The target is a teichoic acid biosynthesis protein from Bacilli.

Target sequence: MGRIKVTINAEYIDNKLTAFGKSIEFKNKIVELKENDNCLFVRLLVVPGQELNENTLSNVYAINKLGEIQWQIKNVAPKGNNVYICAPLVGMDIEENDLFVTDFMGRRFEVNQENGELNQVRIVK

Starting binder sequence: SRARRALRRLIRKVQAAIEANPGTAEEVKRPLRSIARDIRKIEKIASPKSRKKLRKLRRAIKRAVANEKASAEELNGDLEFIKLLLQLIVANN

The predicted pose of the binder on its target:
Amino acid sequence: MGRIKVTINAEYIDNKLTAFGKSIEFKNKIVELKENDNCLFVRLLVVPGQELNENTLSNVYAINKLGEIQWQIKNVAPKGNNVYICAPLVGMDIEENDLFVTDFMGRRFEVNQENGELNQVRIVK
Amino acid sequence: SRARRALRRLIRKVQAAIEANPGTAEEVKRPLRSIARDIRKIEKIASPKSRKKLRKLRRAIKRAVANEKASAEELNGDLEFIKLLLQLIVANN
């Protein structure tokens, strides 16, 4: 029995994504696309000169199969720590339909695909 | 303190690299390597708390330099974040 692969037919130039019959213009250049069975995930460039805060460092978006933004990732500073800053997201991985992101500081997070919240992944022992 | 003064000098070096706005990935990687070397020197005289943060930053810079797919634009953005983090380290010491 053959397995049916779902291949997205999406393309982008600079900040403009065309997918699922829709166009979306982001505020920054698109640098990476990934896909699982449910969504297309878009990672944006964090540009020089841009103010760096939680909004500008939340540089990943999920696009549903209707071509609509479902969420912006919630890249927030850890609570209760005297260190403080989230870092730009520099990579995305899909593992068994789950989305993972990695930041500039090397931290890896599993992404809640309903709302874009991050949970840091660690070795379970 | 000696570590704090060295960090302020390093922040000025990072700012100079940002202002140069190098146009190729290799041109950004050169100052990034220099910054990583300076961080290593500062680690030797920094408090244990600052040393830990500086070591993580140095390793992040090394990963960025080793990434053959990194664009100049991405690396220039990394310089901006590096400056911000160094400023926070200075302010919190």
């Amino acid at each position: 029995m053959g397995r049916i692969k779902v291949t997205i037919n999406a393309e982008y130039i600079d900040n403009k994504l065309t997918a699922f019959g829709k166009s979306i213009e982001f505020k920054n250049k698109i640098v990476e696309l990934k896909e699982n069975d449910n969504c297309l995930f878009v990672r944006l460039l964090v540009v020089p000169g841009q103010e760096l805060n939680e909004n500008t460092l939340s540089n990943v978006y999920a696009i549903n199969k209707l071509g609509e933004i479902q969420w912006q990732i919630k890249n927030v500073a850890p609570k209760g720590n005297n260190v403080y800053i989230c870092a730009p997201l520099v990579g995305m991985d899909i593992e068994e339909n789950d989305l993972f992101v990695t930041d500039f500081m090397g931290r890896r997070f599993e992404v809640n695909q309903e709302n874009g919240e991050l949970n840091q992944v660690r070795i379970v022992k | 303190s000696r570590a704090r003064r060295a960090l302020r000098r390093l922040i000025r070096k990072v700012q100079a690299a940002i202002e140069a706005n190098p146009g190729t990935a290799e041109e950004v990687k050169r100052p990034l390597r220099s910054i990583a070397r300076d961080i290593r020197k500062i680690e030797k005289i920094a408090s244990p708390k600052s040393r830990k943060k500086l070591r993580k930053l140095r390793r992040a810079i090394k990963r960025a330099v080793a990434n053959e797919k990194a664009s100049a634009e991405e690396l220039n953005g990394d310089l901006e974040f590096i400056k911000l983090l160094l400023q926070l380290i200075v302010a919190n010491n």

Every structure and every effect on binding described here is a computational prediction, not a measurement.

The first candidate changes the binder's serine 50 to threonine, at a helix 3 position that makes no lasting contact with the target. Predicted binding is improved, and this becomes the running best. Thr50 makes no lasting contact either, so the contacts do not explain the gain.

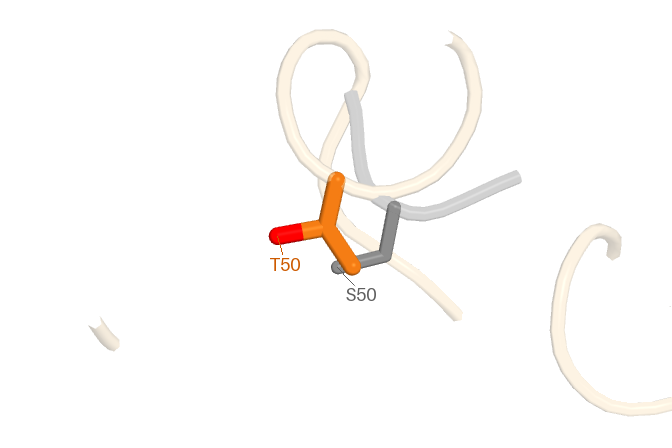
Serine 50 to threonine, with the old side chain gray and the new one orange; target residues, blue in close-ups, are too distant to be drawn here. Here and below, any dashes link polar atoms that lie close in one sampled model; the text follows the consensus of the predictions, so the two can differ.

In helix 4, glutamate 80 to alanine replaces a residue that rests against the target's Pro48. The substitution improves predicted binding and joins Thr50 in the running best. Ala80 keeps the proline contact, which suggests that a methyl group is enough here and suits the nonpolar ring better than a long, charged side chain.

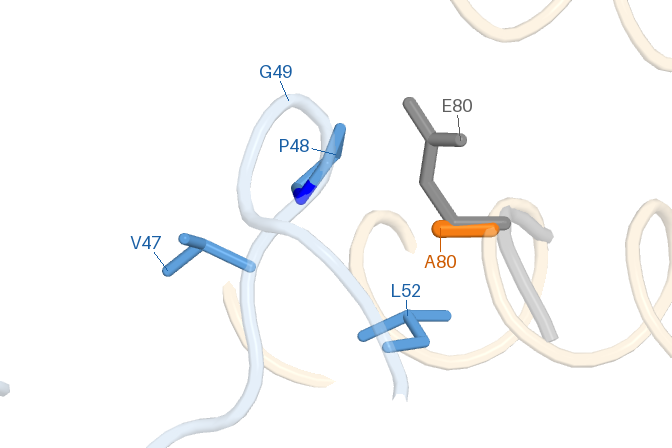
Glutamate 80 to alanine, with target residues Val47, Pro48, Gly49 and Leu52.

Lysine 49 to arginine alters a helix 3 residue that has no regular partner on the target at this stage. Predicted binding is reduced, and Lys49 stays. The arginine keeps the positive charge and also finds no partner, leaving the loss unexplained.

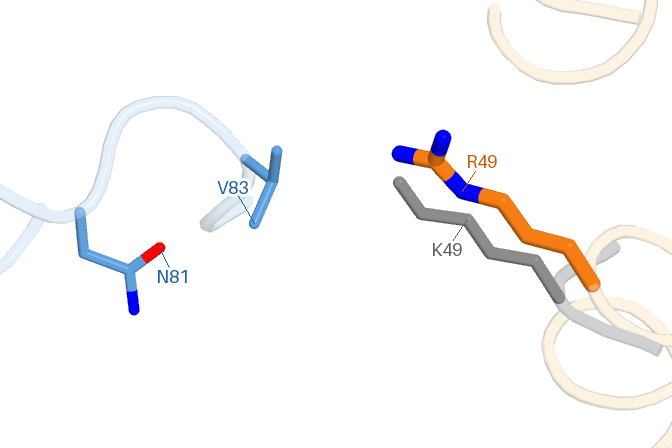
Lysine 49 to arginine, near target residues Asn81 and Val83.

The next candidate changes leucine 85 to methionine in helix 4, where the leucine lies against the target's Met105. Predicted binding is greatly reduced, so the leucine is kept. The binder can no longer be placed on the target with confidence, and there are no new contacts to interpret. In this version of the interface, a flexible, unbranched chain may be a poor substitute for leucine's shape.

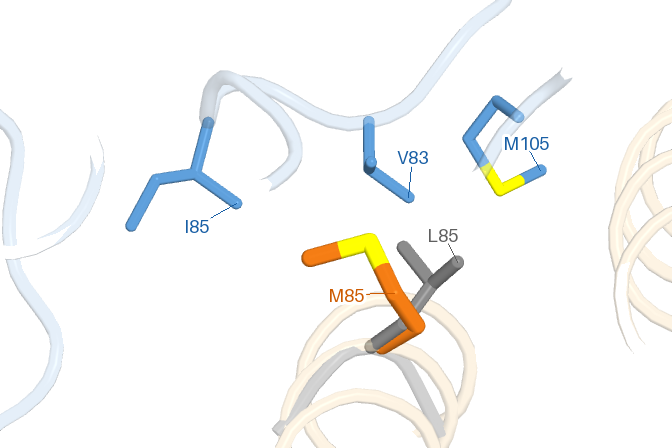
Leucine 85 to methionine, overlaid on the earlier design's pose, with target residues Val83, Ile85 and Met105.

Two neighbours in helix 4 change together: alanine 80 to methionine and phenylalanine 81 to isoleucine. Ala80 touches the target's Pro48, while Phe81 sits among the target's Leu57, Cys86, Ala87, Pro88, Phe104 and Met105. The pair sharply reduces predicted binding and is dropped. No reliable arrangement of the complex emerges. Crowding at position 80 and the loss of a broad aromatic ring at 81 are both plausible causes, and this candidate cannot separate them.

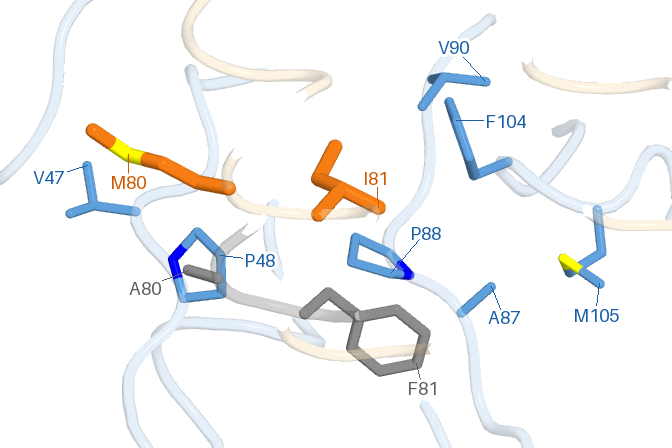
Alanine 80 to methionine and phenylalanine 81 to isoleucine, with target residues Val47, Pro48, Ala87, Pro88, Val90, Phe104 and Met105.

Alanine 60 to valine adds two methyl groups where helix 3 meets the target's Phe104 and Met105. The result is a large reduction in predicted binding, and Ala60 is retained. The binder's placement becomes uncertain, perhaps because the helix lies too close to this target loop to accommodate a branched side chain.

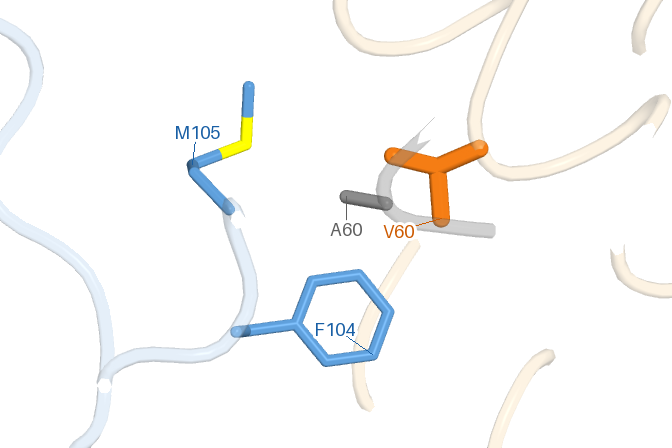
Alanine 60 to valine, beside target residues Phe104 and Met105.

Leucine 57 to serine in helix 3 comes with asparagine 92 to glutamine in helix 4. The leucine contacts the target's Met105, and the asparagine grazes the target's Tyr84. Predicted binding is strongly reduced, and neither substitution is kept. Ser57 only brushes Met105, Gln92 has no lasting contact, and the binder's Phe81 trades the target's Met105 for its Leu52. Less nonpolar cover on Met105 may be responsible, though the glutamine could contribute.

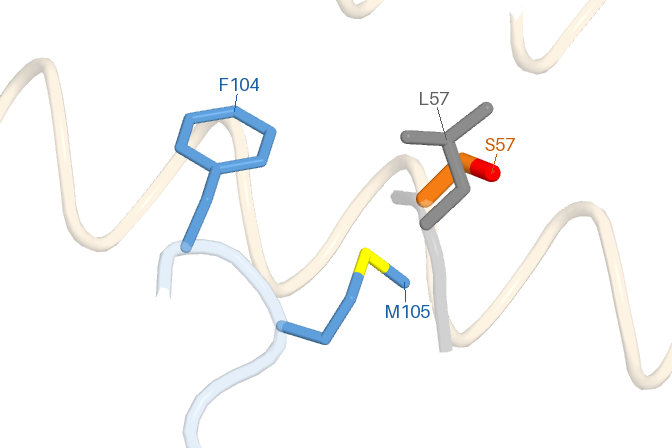
Leucine 57 to serine, with target residues Phe104 and Met105.

Arginine 63 to glutamine replaces a helix 3 residue that hydrogen bonds to the backbone of the target's Phe104 and Met105. This greatly reduces predicted binding, so Arg63 stays. The modelled complex is too uncertain to show new contacts. Glutamine can also donate hydrogen bonds, but it is shorter and uncharged, and probably cannot hold that backbone as arginine does.

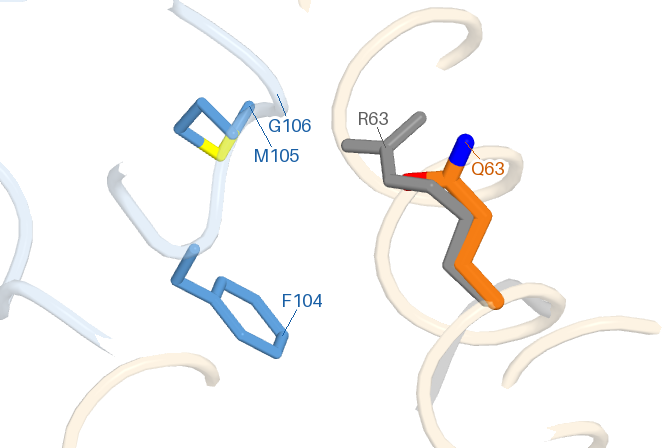
Arginine 63 to glutamine, overlaid on the earlier design's pose, with target residues Phe104, Met105 and Gly106.

Another candidate combines leucine 57 to tyrosine with leucine 84 to isoleucine. The binder's Leu57 meets the target's Met105, and Leu84, in helix 4, meets the target's Leu52 and Ile85. Predicted binding is much reduced, and both leucines remain. Tyr57 still reaches Met105, but the binder's Ala60 and Phe81 lose it, and Phe81 also loses the target's Cys86. Ile84 keeps only Leu52. Either the bulky ring or the shifted branch point could be disturbing the fit.

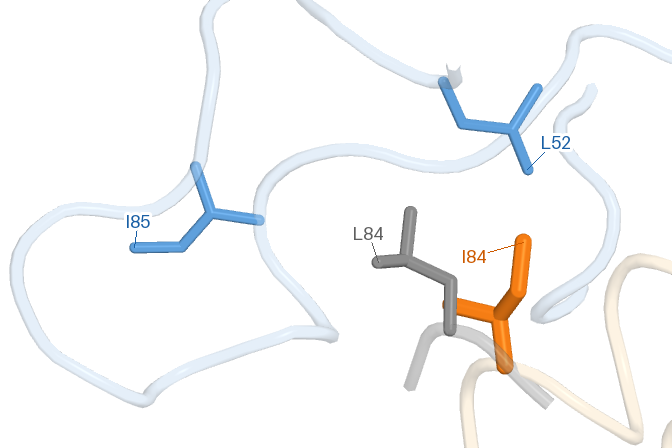
Leucine 84 to isoleucine, with target residues Leu52 and Ile85.

Lysine 53 to glutamate in helix 3 is paired with aspartate 78 to tyrosine in helix 4. In the running best, Lys53 has no lasting contact and Asp78 lies against the target's Phe104. Predicted binding is improved, and both substitutions are carried forward with Thr50 and Ala80. Glu53 now rests on the target's Tyr84, while Tyr78 spans the target's Val90 and Phe104. The binder's Ile18, in helix 1, picks up the target's Pro48, although Phe81 loses the target's Met105. An aromatic ring plausibly suits the nonpolar Val90 and Phe104 better than a carboxylate does, but neither substitution can be credited alone.

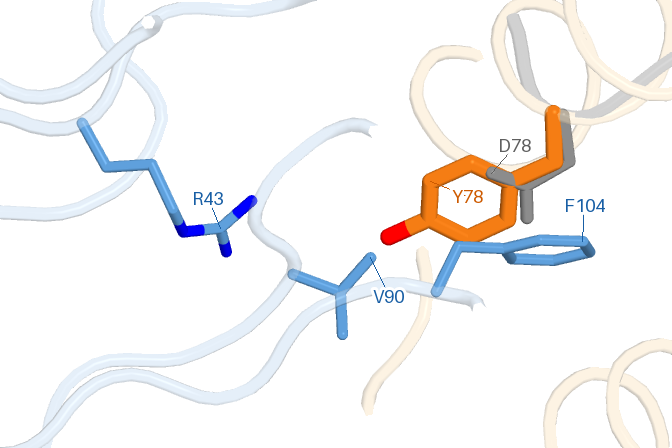
Aspartate 78 to tyrosine, with target residues Arg43, Val90 and Phe104.

Phenylalanine 81 to leucine changes a residue that now contacts the target's Leu57, Ile85, Cys86, Ala87, Pro88 and Phe104. A large reduction in predicted binding follows, and Phe81 is kept. Of those partners, leucine reaches only Pro88 and Phe104. Other contacts shift too: the binder's Leu84 leaves the target's Ile85 and gains its Gln50 and Glu51. A smaller aliphatic side chain seems unable to fill the space the ring occupies.

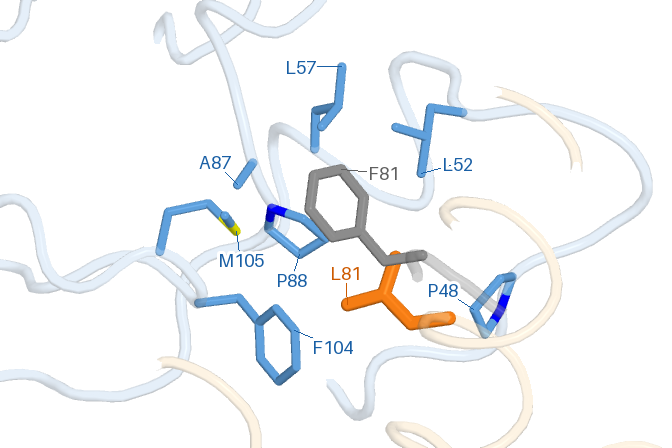
Phenylalanine 81 to leucine, among target residues Pro48, Leu52, Leu57, Ala87, Pro88, Phe104 and Met105.

Leucine 57 to histidine alters a binder residue that by now only skims the target's Phe104 and Met105. Predicted binding is sharply reduced, so the leucine stays. His57 grazes Met105, while the binder's Ile18 and Glu53 lose the target's Pro48 and Tyr84, respectively, and Phe81 moves from the target's Leu57 to its Leu52. Despite its light contact, the binder's leucine may support the surrounding packing in a way that a polar ring cannot.

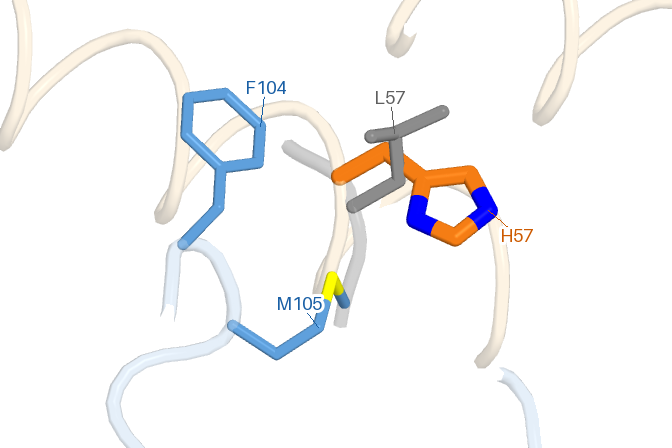
Leucine 57 to histidine, with target residues Phe104 and Met105.

Glutamate 53 to glutamine and asparagine 92 to methionine replace two residues that both touch the target's Tyr84. Together they greatly reduce predicted binding and are set aside. Neither new side chain holds a contact, and the binder's Leu88 loses Tyr84 as well. Weaker packing around that tyrosine is a likely cause, though the share of each substitution is unknown.

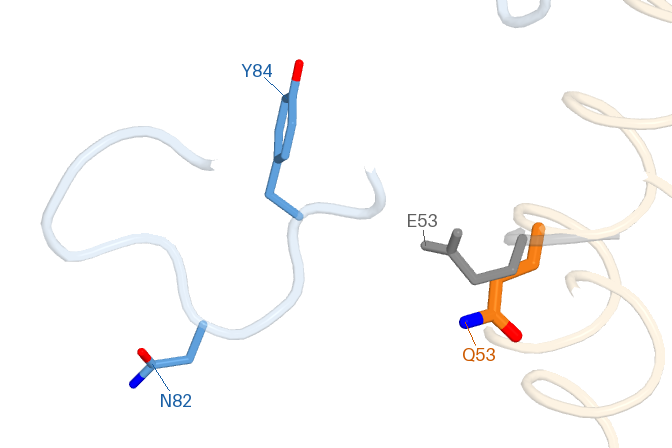
Glutamate 53 to glutamine, with target residues Asn82 and Tyr84.

Leucine 85 to methionine recurs on the current running best, where the leucine contacts the target's Tyr84 and Met105. Predicted binding is essentially unchanged, and Leu85 is retained. Met85 lightly touches the target's Tyr84 and Ile85, and the binder's Phe81 regains the target's Met105, which may compensate. The same substitution is very costly in the earlier design, so its effect appears to depend on the surrounding interface.

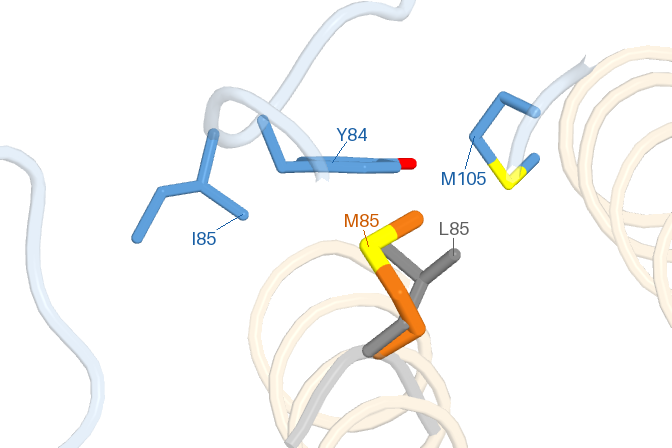
Leucine 85 to methionine, with target residues Tyr84, Ile85 and Met105.

Alanine 80 to valine enlarges the side chain facing the target's Pro48. Predicted binding is strongly reduced, and Ala80 stays. Valine touches both Pro48 and the target's Leu52, and the binder's Glu53 and Leu88 gain the target's Val83. However, the binder's Ile18, Glu53 and Phe81 lose the target's Pro48, Tyr84 and Leu57, respectively. The added bulk probably nudges the binder out of position, consistent with the earlier gain from shrinking this residue.

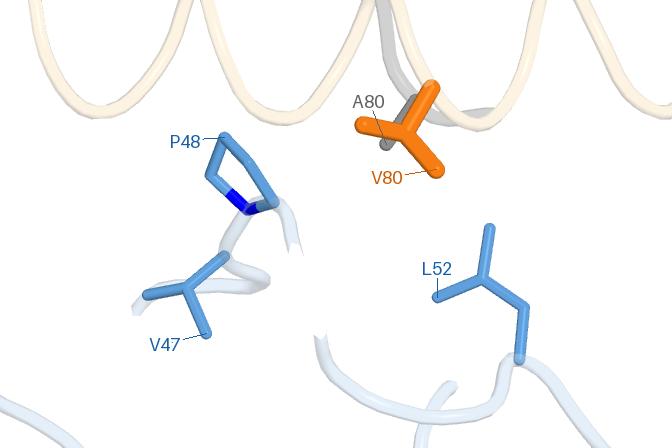
Alanine 80 to valine, with target residues Val47, Pro48 and Leu52.

Leucine 57 to methionine accompanies tyrosine 78 to phenylalanine. The leucine skims the target's Phe104 and Met105, and the tyrosine covers its Val90 and Phe104. This candidate has reduced predicted binding and is not kept. Phe78 has the same partners as the tyrosine, and Met57 brushes only Met105. The contacts change too little to show whether the missing hydroxyl or the more flexible methionine matters.

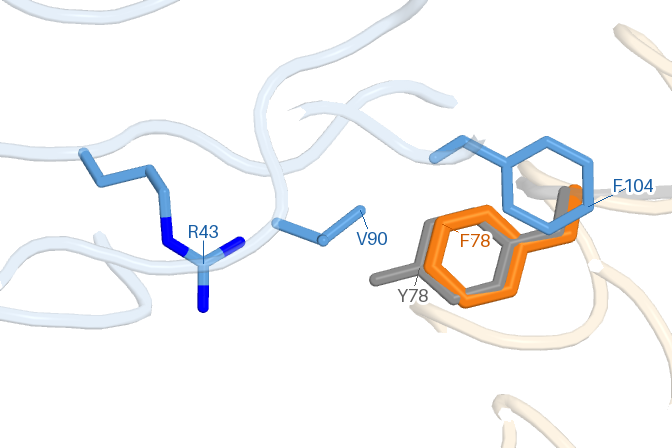
Tyrosine 78 to phenylalanine, with target residues Arg43, Val90 and Phe104.

Lysine 49 to aspartate is combined with glycine 77 to alanine. Lys49 now lies against the target's Asn82, while Gly77, in helix 4, just meets the target's Val46, Val47 and Pro48. Predicted binding is greatly reduced, and the running best stands. Asp49 has no lasting contact, Ala77 grazes the target's Leu45, Val46 and Pro48, and the binder's Glu53 and Leu85 both lose the target's Tyr84. The charge reversal, a methyl group added at a close approach, or both could account for this.

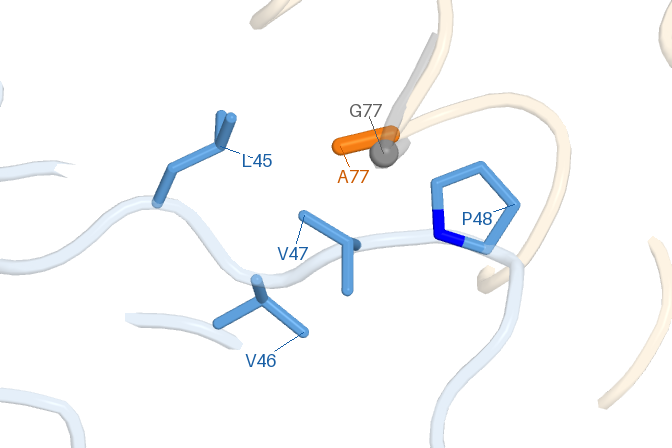
Glycine 77 to alanine, with target residues Leu45, Val46, Val47 and Pro48.

The best design overall carries serine 50 to threonine, lysine 53 to glutamate, aspartate 78 to tyrosine and glutamate 80 to alanine. Its predicted binding is greatly improved over the start, and its interface is modelled with confidence.

Final binder sequence: SRARRALRRLIRKVQAAIEANPGTAEEVKRPLRSIARDIRKIEKIASPKTRKELRKLRRAIKRAVANEKASAEELNGYLAFIKLLLQLIVANN

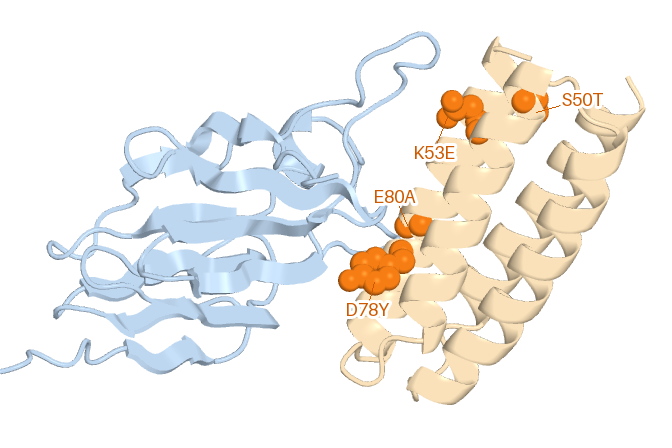
The final complex, with the target pale blue, the binder pale orange and the side chains that differ from the start as orange spheres.

The predictions favor a binder that lays a largely nonpolar face of helices 3 and 4 across the target's loops. At its centre they favor Phe81 over a smaller aliphatic residue, with Ala60 against the target's Phe104 and Met105 and Arg63 bonding to their backbone. Tyr78 and Glu53 are favored as a pair, the first covering the target's Val90 and Phe104, the second joining the binder's Leu85, Leu88, Ile89 and Asn92 around the target's Tyr84. The binder's Glu73 and Glu74 form salt bridges with the target's Lys29 and Arg43, respectively, though no candidate tests them.

The predictions argue against enlarging the binder's Ala60 or Ala80 and against shortening Arg63. They also favor keeping its Leu57, since every candidate that replaces it fares worse. Gly77, Leu84 and Asn92 look worth keeping too, but that evidence comes only from paired substitutions.